Side-chain replacements in a nanobody designed against a Nitratireductor TetR family protein

Target, a putative TetR family transcriptional regulator from Nitratireductor: MRTRDETLHKRRKSEILSAAAKCFAAKGVHQTSMQEICNTAAISAGALYRYFESKEAIIVALADEERAENAELIAHLATADDIVDGMCEAVPEIIAVLGNEQYGRLAIEIGAEATRNPAIAEVFGRNESELRGALVEAWSGDRNVAPSIRRSISKPQCS

Starting nanobody: QVQLVETGGGSVQAGDSLTLSCAASERPLLIRTVGWYRQVPGKEREPVAALEIRLEITNYADSVEGRFTISRDNAKNTMYLRMSSLKPEDTAVYYCAAQRRFLFADGYDYWGQGTQVTVSS

Predicted complex (target, then binder):
């Protein structure tokens, strides 16, 4: 198996996901066609379908990307010597994402689709449950380590 | 507020080597791509090298491929551009940049102030 071919494949998938996210944020999941995604990604329809058979498959892949991002944050917090410092490093990045208007529109449009599609609701619900569970574990572990650390976290002084 | 600071610029002779460093003020999280750009006065910035972190893909401008190497040291929050076989055409202000791992990113989110590289004949 050639490493360059795998790398190109992953890059193409990432480009398709970004194009789809832009389309979904702009006009909604239901109103976006696969052809519009092709046009935005500058690829042929044949090429798109080799990577994703449907809009649902694309949305599931977006959830997988979010899961990977959450895993990076979870690992950062799990390996931080000081949970307060770890959160201070993570919070600005979280705020930058949550404050982005296109991300907010995308989240609304995917949420609307999830009301009609249990498979979509399940994969994003999984992501939220995993992140919440990891944050709870991080706080619980710090209670067992040092009371002063817990006190610092209860009164964060980031920024 | 992640801030990027370039160091290692300077004046050298054609054929020499030079390594640029780009240090981050804080450990950046959720970064997709780190890269180097350069700008000759009166021209637009042009890409030189890029490293997509999770995919581990490097890309180089045709004019520098085989001569320049981008790398990263996670432990020091530092990115490097190793430049060898320098030519007078490589004379420019060099900027490091980082792009957030974000679906709606439209270019690079963090930029350094630039460091001058001058290559004499």
């Amino acid at each position: 198996m050639r490493t360059r071919d795998e790398t190109l494949h992953k890059r193409r998938k990432s480009e398709i996901l970004s194009a789809a996210a832009k389309c979904f944020a702009a006009k909604g999941v239901h109103q976006t066609s696969m052809q519009e995604i092709c046009n935005t990604a500058a690829i042929s329809a044949g090429a798109l379908y080799r990577y994703f058979e449907s809009k649902e498959a694309i949305i599931v892949a977006l959830a997988d990307e979010e899961r990977a991002e959450n895993a990076e944050l979870i690992a950062h917090l799990a390996t931080a010597d000081d949970i307060v410092d770890g959160m201070c490093e993570a919070v600005p990045e979280i705020i930058a994402v949550l404050g982005n208007e296109q991300y907010g529109r995308l989240a609304i449009e995917i949420g609307a689709e999830a009301t009609r599609n249990p498979a979509i609701a399940e994969v994003f619900g999984r992501n939220e449950s995993e992140l919440r569970g990891a944050l709870v574990e991080a706080w619980s572990g710090d209670r067992n380590v040092a009371p002063s650390i817990r006190r610092s976290i209860s009164k964060p002084q980031c920024s | 507020q992640v801030q990027l600071v370039e160091t290692g610029g300077g004046s050298v002779q054609a054929g020499d080597s030079l390594t640029l460093s780009c240090a981050a003020s804080e450990r950046p999280l959720l970064i997709r791509t780190v890269g180097w750009y350069r700008q000759v006065p009166g021209k637009e910035r042009e890409p030189v090298a890029a490293l997509e972190i999770r995919l581990e893909i490097t890309n180089y401008a045709d004019s520098v491929e085989g001569r320049f190497t981008i790398s990263r040291d996670n432990a020091k929050n530092t990115m490097y551009l190793r430049m060898s076989s320098l030519k007078p055409e490589d004379t420019a202000v060099y900027y490091c940049a980082a792009q957030r791992r974000f679906l709606f990113a439209d270019g690079y989110d963090y930029w350094g102030q630039g460091t001058q590289v001058t290559v004499s004949s």

The site was mostly helical. Nanobody loop CDR1 lay against target L73, H76 and A90, CDR2 against target T7, K10 and R11, and CDR3 across target A21, L62, V97 and Y103. Binder arginines paired with target E65, E69 and E93, part of an acidic band that included E72 and E89.

All structures and binding effects described here were predicted by a model, and none was measured experimentally. Numbering is sequential along each chain and follows no antibody scheme. Replacements always refer to the binder, and each mutant was made from and compared with the running best, initially the starting nanobody.

(1) R27L+L29S+L55Y+F104H altered all three loops. R27 had grazed target H76, L29 had rested on target L73, H76 and A90, L55 on target K10, and F104 on the patch around target A21 and L106. The mutant ranked lower. It could not be placed reliably, so lost hydrophobic packing was only a plausible cause.

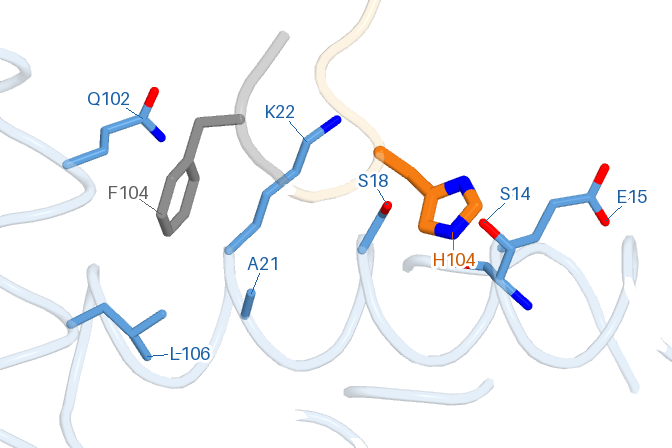
F104H overlaid on the earlier pose near target A21, K22 and L106, with the old side chain gray, the new one orange and target residues blue. Here and below, any dashes link polar atoms that lie close in one sampled model; the text goes by what most predictions agree on, which may be fewer bonds.

(2) L29S+L30H+L103H replaced three leucines: L29 beside target H76 and A90, L30 on target E69, E72 and L73, and L103 on target A21 and L62. The result was a predicted loss. No dependable pose emerged, but polar side chains may have covered these surfaces less well.

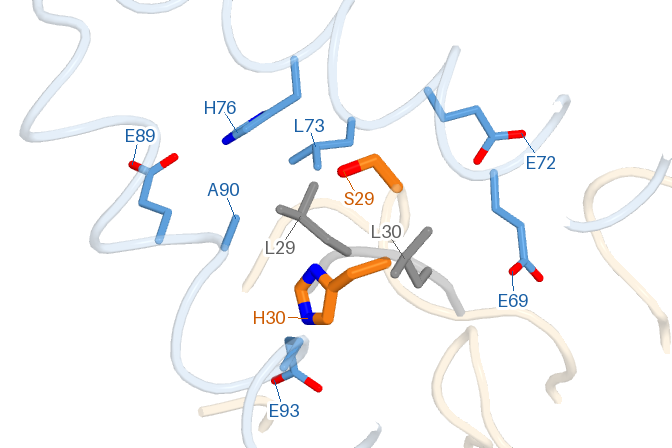
L30H and L29S with target E69, E72, L73, H76 and A90.

(3) L55S+L103Y+F104T changed residues lying on target K10, on target A21 and L62, and around target A21 and L106, respectively. The ranking was about the same, and the starting design was kept. In a shifted pose, binder S55 and Y103 made backbone hydrogen bonds to target R2 and Q102, respectively, and T104 met target N100. These contacts may have offset the missing phenylalanine.

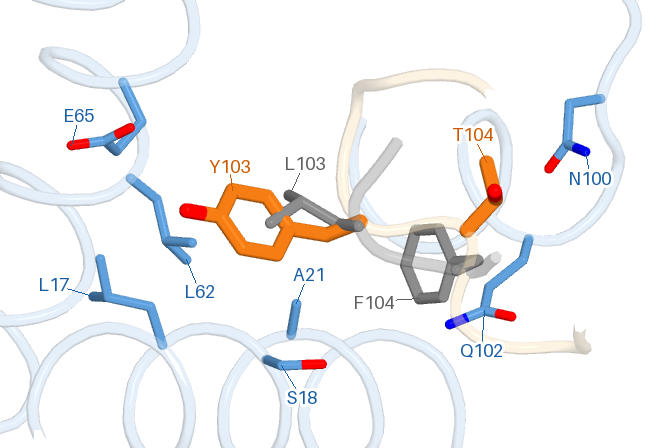
F104T and L103Y with target A21, L62, N100 and Q102.

(4) R32Q+R54N+R101H removed three arginines. R32 had no steady partner, whereas R54 had formed a salt bridge with target E65, and R101 with target E65 and E69. This mutant was predicted to bind worse. Its placement was uncertain, though less positive charge probably suited the acidic band poorly.

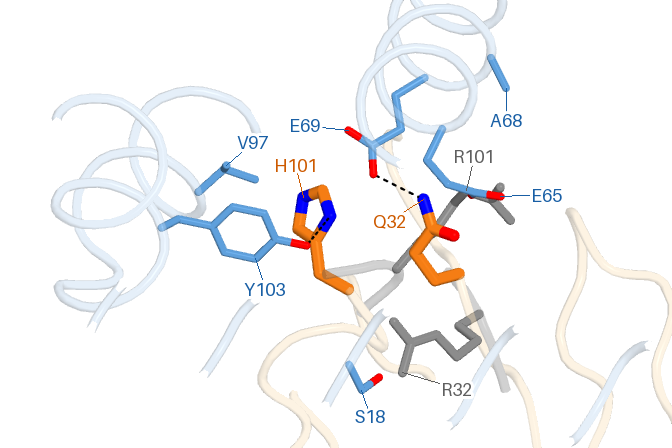
R101H and R32Q with target E65, A68 and E69.

(5) R32S+R54Y+I57Q+Y110N affected the unpaired R32, the R54 bridge to target E65, I57 on target T7 and R11, and the Y110 hydrogen bond to target E93. It ranked lower. Without a trustworthy pose, the effects of charge, packing and hydrogen bonding could not be separated.

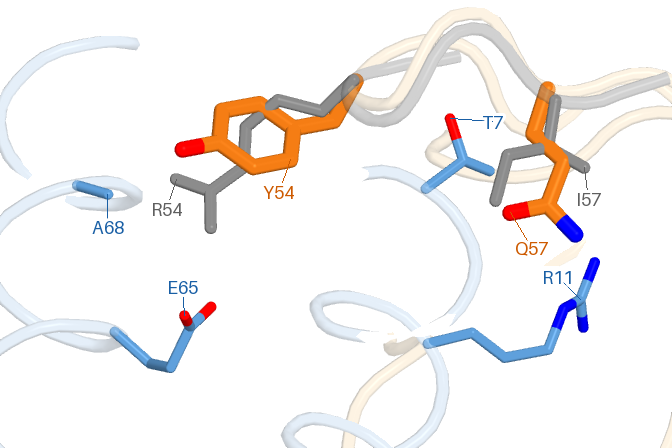
I57Q and R54Y overlaid on the earlier pose near target T7, R11 and E65.

(6) L30R+R54S+L55Q+F104T exchanged residues that had touched target E69, E72 and L73 (L30), E65 (R54), K10 (L55) and the A21 patch (F104). A predicted loss followed, with no well-defined complex. Since F104T had been tolerated in mutant 3, the accompanying replacements probably mattered.

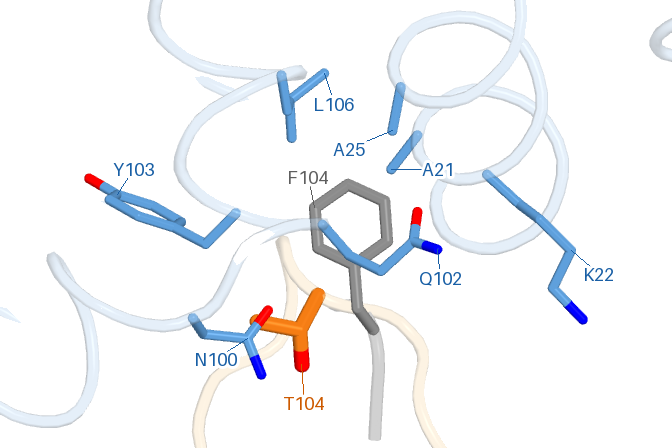
F104T with target A21, K22, A25 and L106.

(7) E26H changed a CDR1 glutamate that had no steady target contact. The mutant ranked far higher and became the running best. H26 packed against target E89, and binder R54 gained a backbone hydrogen bond to target R2. Histidine likely helped both by removing a negative charge near the acidic band and by supplying a ring for packing.

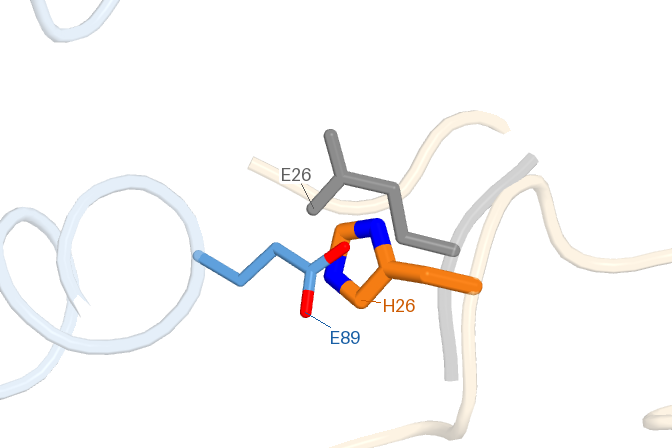
E26H beside target E89, with the earlier binder overlaid on the new pose.

(8) L30K+E52Q+R101W replaced the leucine on target E69, E72 and L73 and the residues bridging to target R11 and E65. It was predicted to bind far worse. The model found no reliable arrangement; giving up both salt bridges along with the leucine's packing could account for the drop.

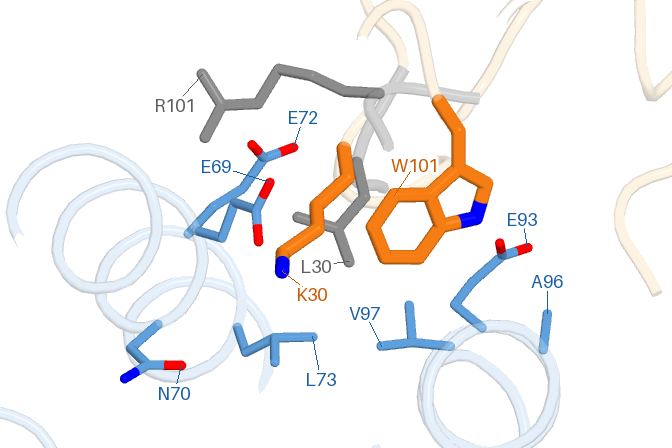
R101W and L30K overlaid on the earlier pose near target E69, E72, L73 and V97.

(9) In H26K+R100M+R101Y+F102Y, the old histidine had touched target E89, the arginines had paired with target E93 and E65, and the phenylalanine had lain on target V97, N100 and Y103. The mutant ranked lower. K26 found no steady partner, M100 packed against target E93 and A96, Y101 against target E69, and Y102 kept target V97 and Y103. Neutral packing apparently did not make up for the lost charge pairs and histidine contact.

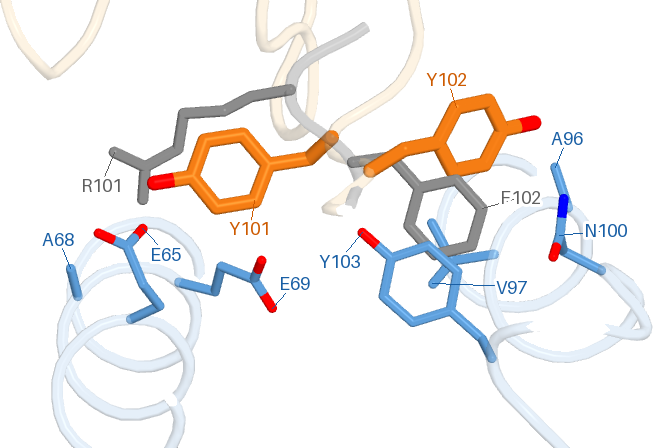
R101Y and F102Y with target E65, E69, V97 and Y103.

(10) L30F+R101F+L103I altered L30 on target E69, E72 and L73, the R101 bridge to target E65, and L103 at target S18, A21 and L62. The outcome was a predicted loss. F30 reached target E93, I94 and V97, F101 lay on target E69, and I103 traded target L62 for L17. The missing salt bridge may have outweighed the new packing, although no replacement was isolated.

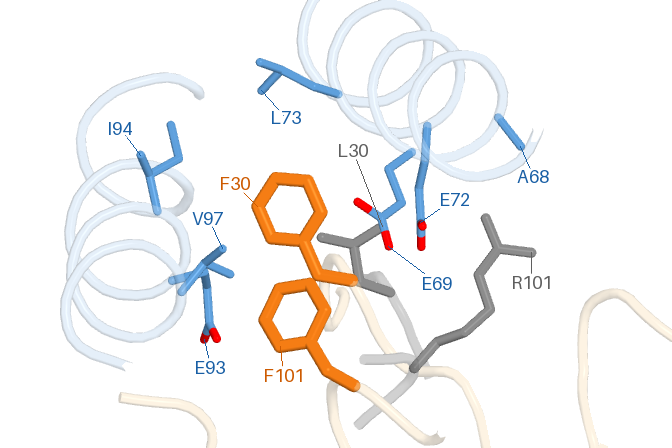
L30F and R101F with target E69, E72, I94 and V97.

(11) F102V shortened a CDR3 side chain resting on target V97, N100 and Y103. The mutant was predicted to bind worse. Valine no longer reached target Y103, and binder E52 lost its bridge to target R11. In this loop context, the smaller residue seemed to fill the site less well.

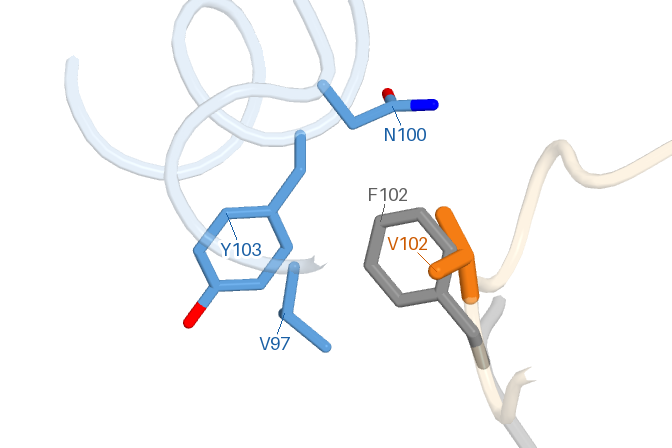
F102V with target V97, N100 and Y103.

(12) A105L enlarged a CDR3 residue with no steady target contact. It ranked lower. L105 reached target A21, Q102 and Y103, but the pose moved and binder L30 lost its contacts with target E69 and E72. The leucine may have competed with binder F104 for the same patch, at a cost to CDR1.

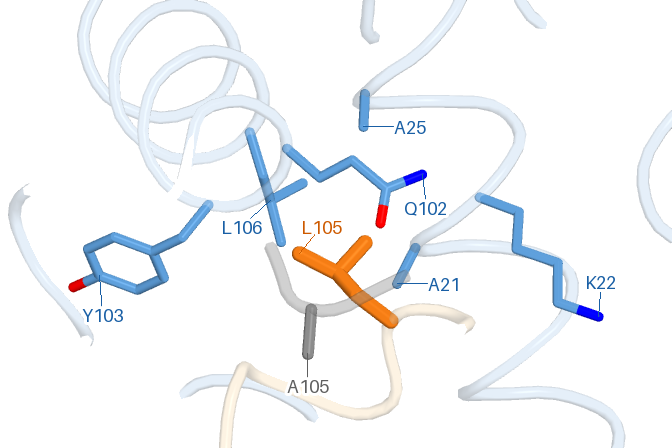
A105L near target A21, Q102 and Y103, with the earlier binder overlaid on the new pose.

(13) P28I replaced a CDR1 proline that had only brushed target E72. A predicted loss resulted. I28 scarcely reached target E93, while the L30 backbone hydrogen bond to target E72 and the R101 bridge to target E65 disappeared. Proline's rigidity may have held the loop in a useful shape.

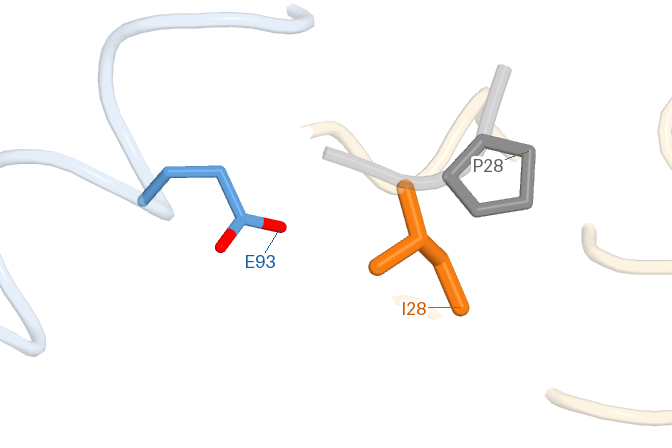
P28I near target E93, with the earlier binder overlaid on the new pose.

(14) H26E+R54D+I57V+F104G changed residues contacting target E89 (H26), R2 and E65 (R54), T7 and R11 (I57) and the A21 patch (F104). The mutant ranked lower. E26 sat near the like charge of target E93, D54 lost target E65, V57 lost target R11, and G104 made only a backbone hydrogen bond to target Q102. Added negative charge and reduced packing probably outweighed a new bridge from binder D106 to target K22.

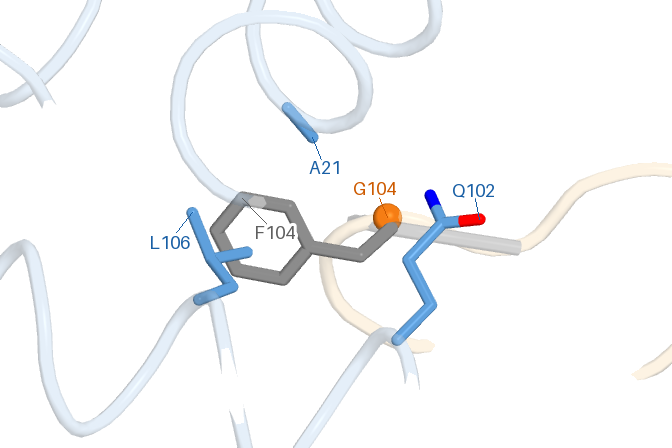
F104G near target A21, Q102 and L106, with the earlier binder overlaid on the new pose.

(15) H26E+E52D+R100L+F102V involved the histidine on target E89, the salt bridges to target R11 and E93, and the ring on target V97, N100 and Y103. Binding was predicted to be worse. The pose shifted, E26 and D52 had no steady partners, L100 lay on target A96 and V97, and V102 on target V97 and Y103. Losing both bridges likely contributed.

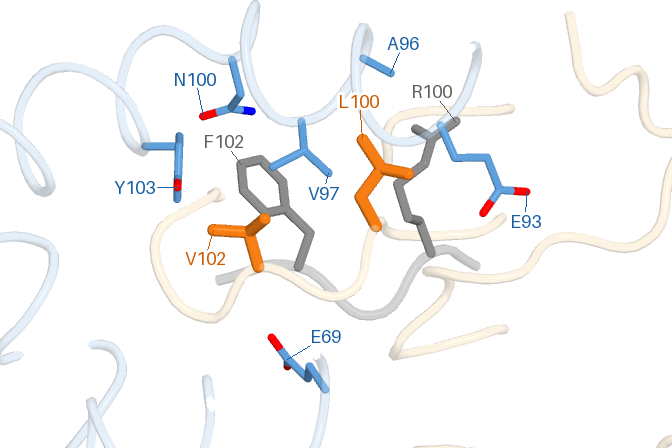
F102V and R100L with target E93, A96, V97 and Y103.

(16) H26E+F102V+A105L+G107V changed H26 on target E89, F102 on target V97, N100 and Y103, and two small CDR3 residues without steady contacts. It gave a predicted gain and became the running best. In a shifted pose, L105 covered target A21, K22, Q102, Y103 and L106, V102 kept target V97 and Y103, and V107 met target V97 and N100, with a backbone hydrogen bond to the latter. Binder R32 now bridged to target E65 and E72, while R101 let go of target E65. F102V and A105L had each ranked lower alone, so the gain probably depended on their combination or on G107V, and it came despite E26 lying near target E89 and E93.

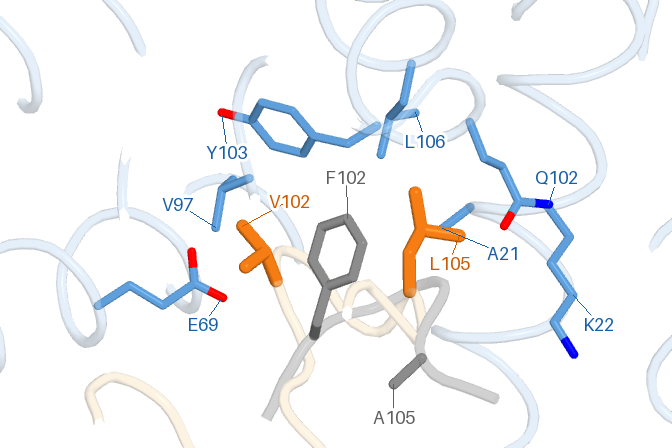
F102V and A105L with target A21, K22, V97, Y103 and L106.

(17) E26H+L30F+I31V altered CDR1, where E26 had faced target E89 and E93, L30 had lain on target E69 and E72, and I31 had grazed target E72. The mutant ranked higher and was carried forward. H26 regained target E89, F30 packed against target E69 and V97 while keeping the backbone hydrogen bond to target E72, and V31 stayed peripheral. Mutant 7 suggested relief of charge repulsion as one cause, but the individual contributions were not separated.

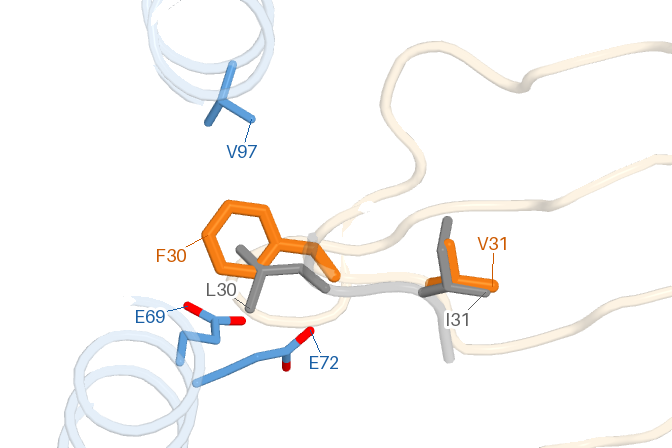
L30F and I31V with target E69, E72 and V97.

(18) E52D+R101G+V102P replaced E52, by now only lightly touching target R11, R101, loosely near target S14, S18 and E69, and V102, seated on target E69, V97 and Y103. It was predicted to bind worse. D52 and G101 made only marginal contacts, P102 lost target E69, and target E72 lost its hydrogen bond to F30 and its bridge to R32. Adjacent glycine and proline may have changed the shape of CDR3 and unsettled CDR1.

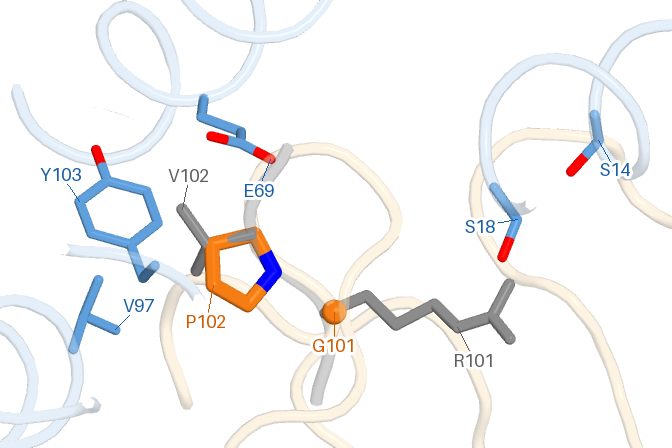
V102P and R101G with target S18, E69, V97 and Y103.

The best design overall was mutant 17, which carried E26H+L30F+I31V+F102V+A105L+G107V relative to the start. It ranked far higher than the starting nanobody, and its interface was modelled with confidence.

Final nanobody: QVQLVETGGGSVQAGDSLTLSCAASHRPLFVRTVGWYRQVPGKEREPVAALEIRLEITNYADSVEGRFTISRDNAKNTMYLRMSSLKPEDTAVYYCAAQRRVLFLDVYDYWGQGTQVTVSS

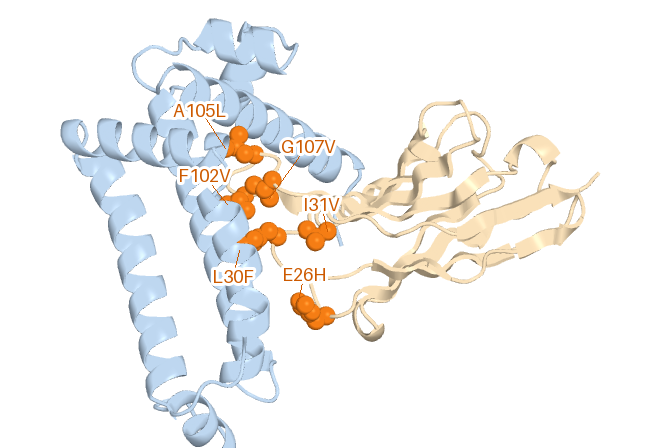
The final complex, with the target pale blue, the binder pale orange and side chains that differ from the start as orange spheres.

Along the target's acidic band, the predictions favored arginines: binder R32 with target E65 and E72, R54 with target E65, and R100 with target E93. At binder position 26, beside target E89, they preferred histidine to glutamate, the only gain traced to a single replacement. Hydrophobic residues completed CDR1 and CDR2, with L29 on target L73, H76 and A90, F30 on target E69 and V97, and L55 and I57 along target T7, K10 and R11.

In CDR3, the predictions favored a nonpolar stretch that fitted as a unit. Binder V102 lay on target V97 and Y103, L103 on target E65, E66 and L106, F104 on target L17, S18 and L62, L105 on the target A21 patch, and V107 on target N100. The predictions argued against introducing F102V or A105L alone and against replacing binder P28 with isoleucine. Less directly, through combined mutants, they also disfavored removing salt-bridging arginines or putting polar residues at binder positions 29 and 30.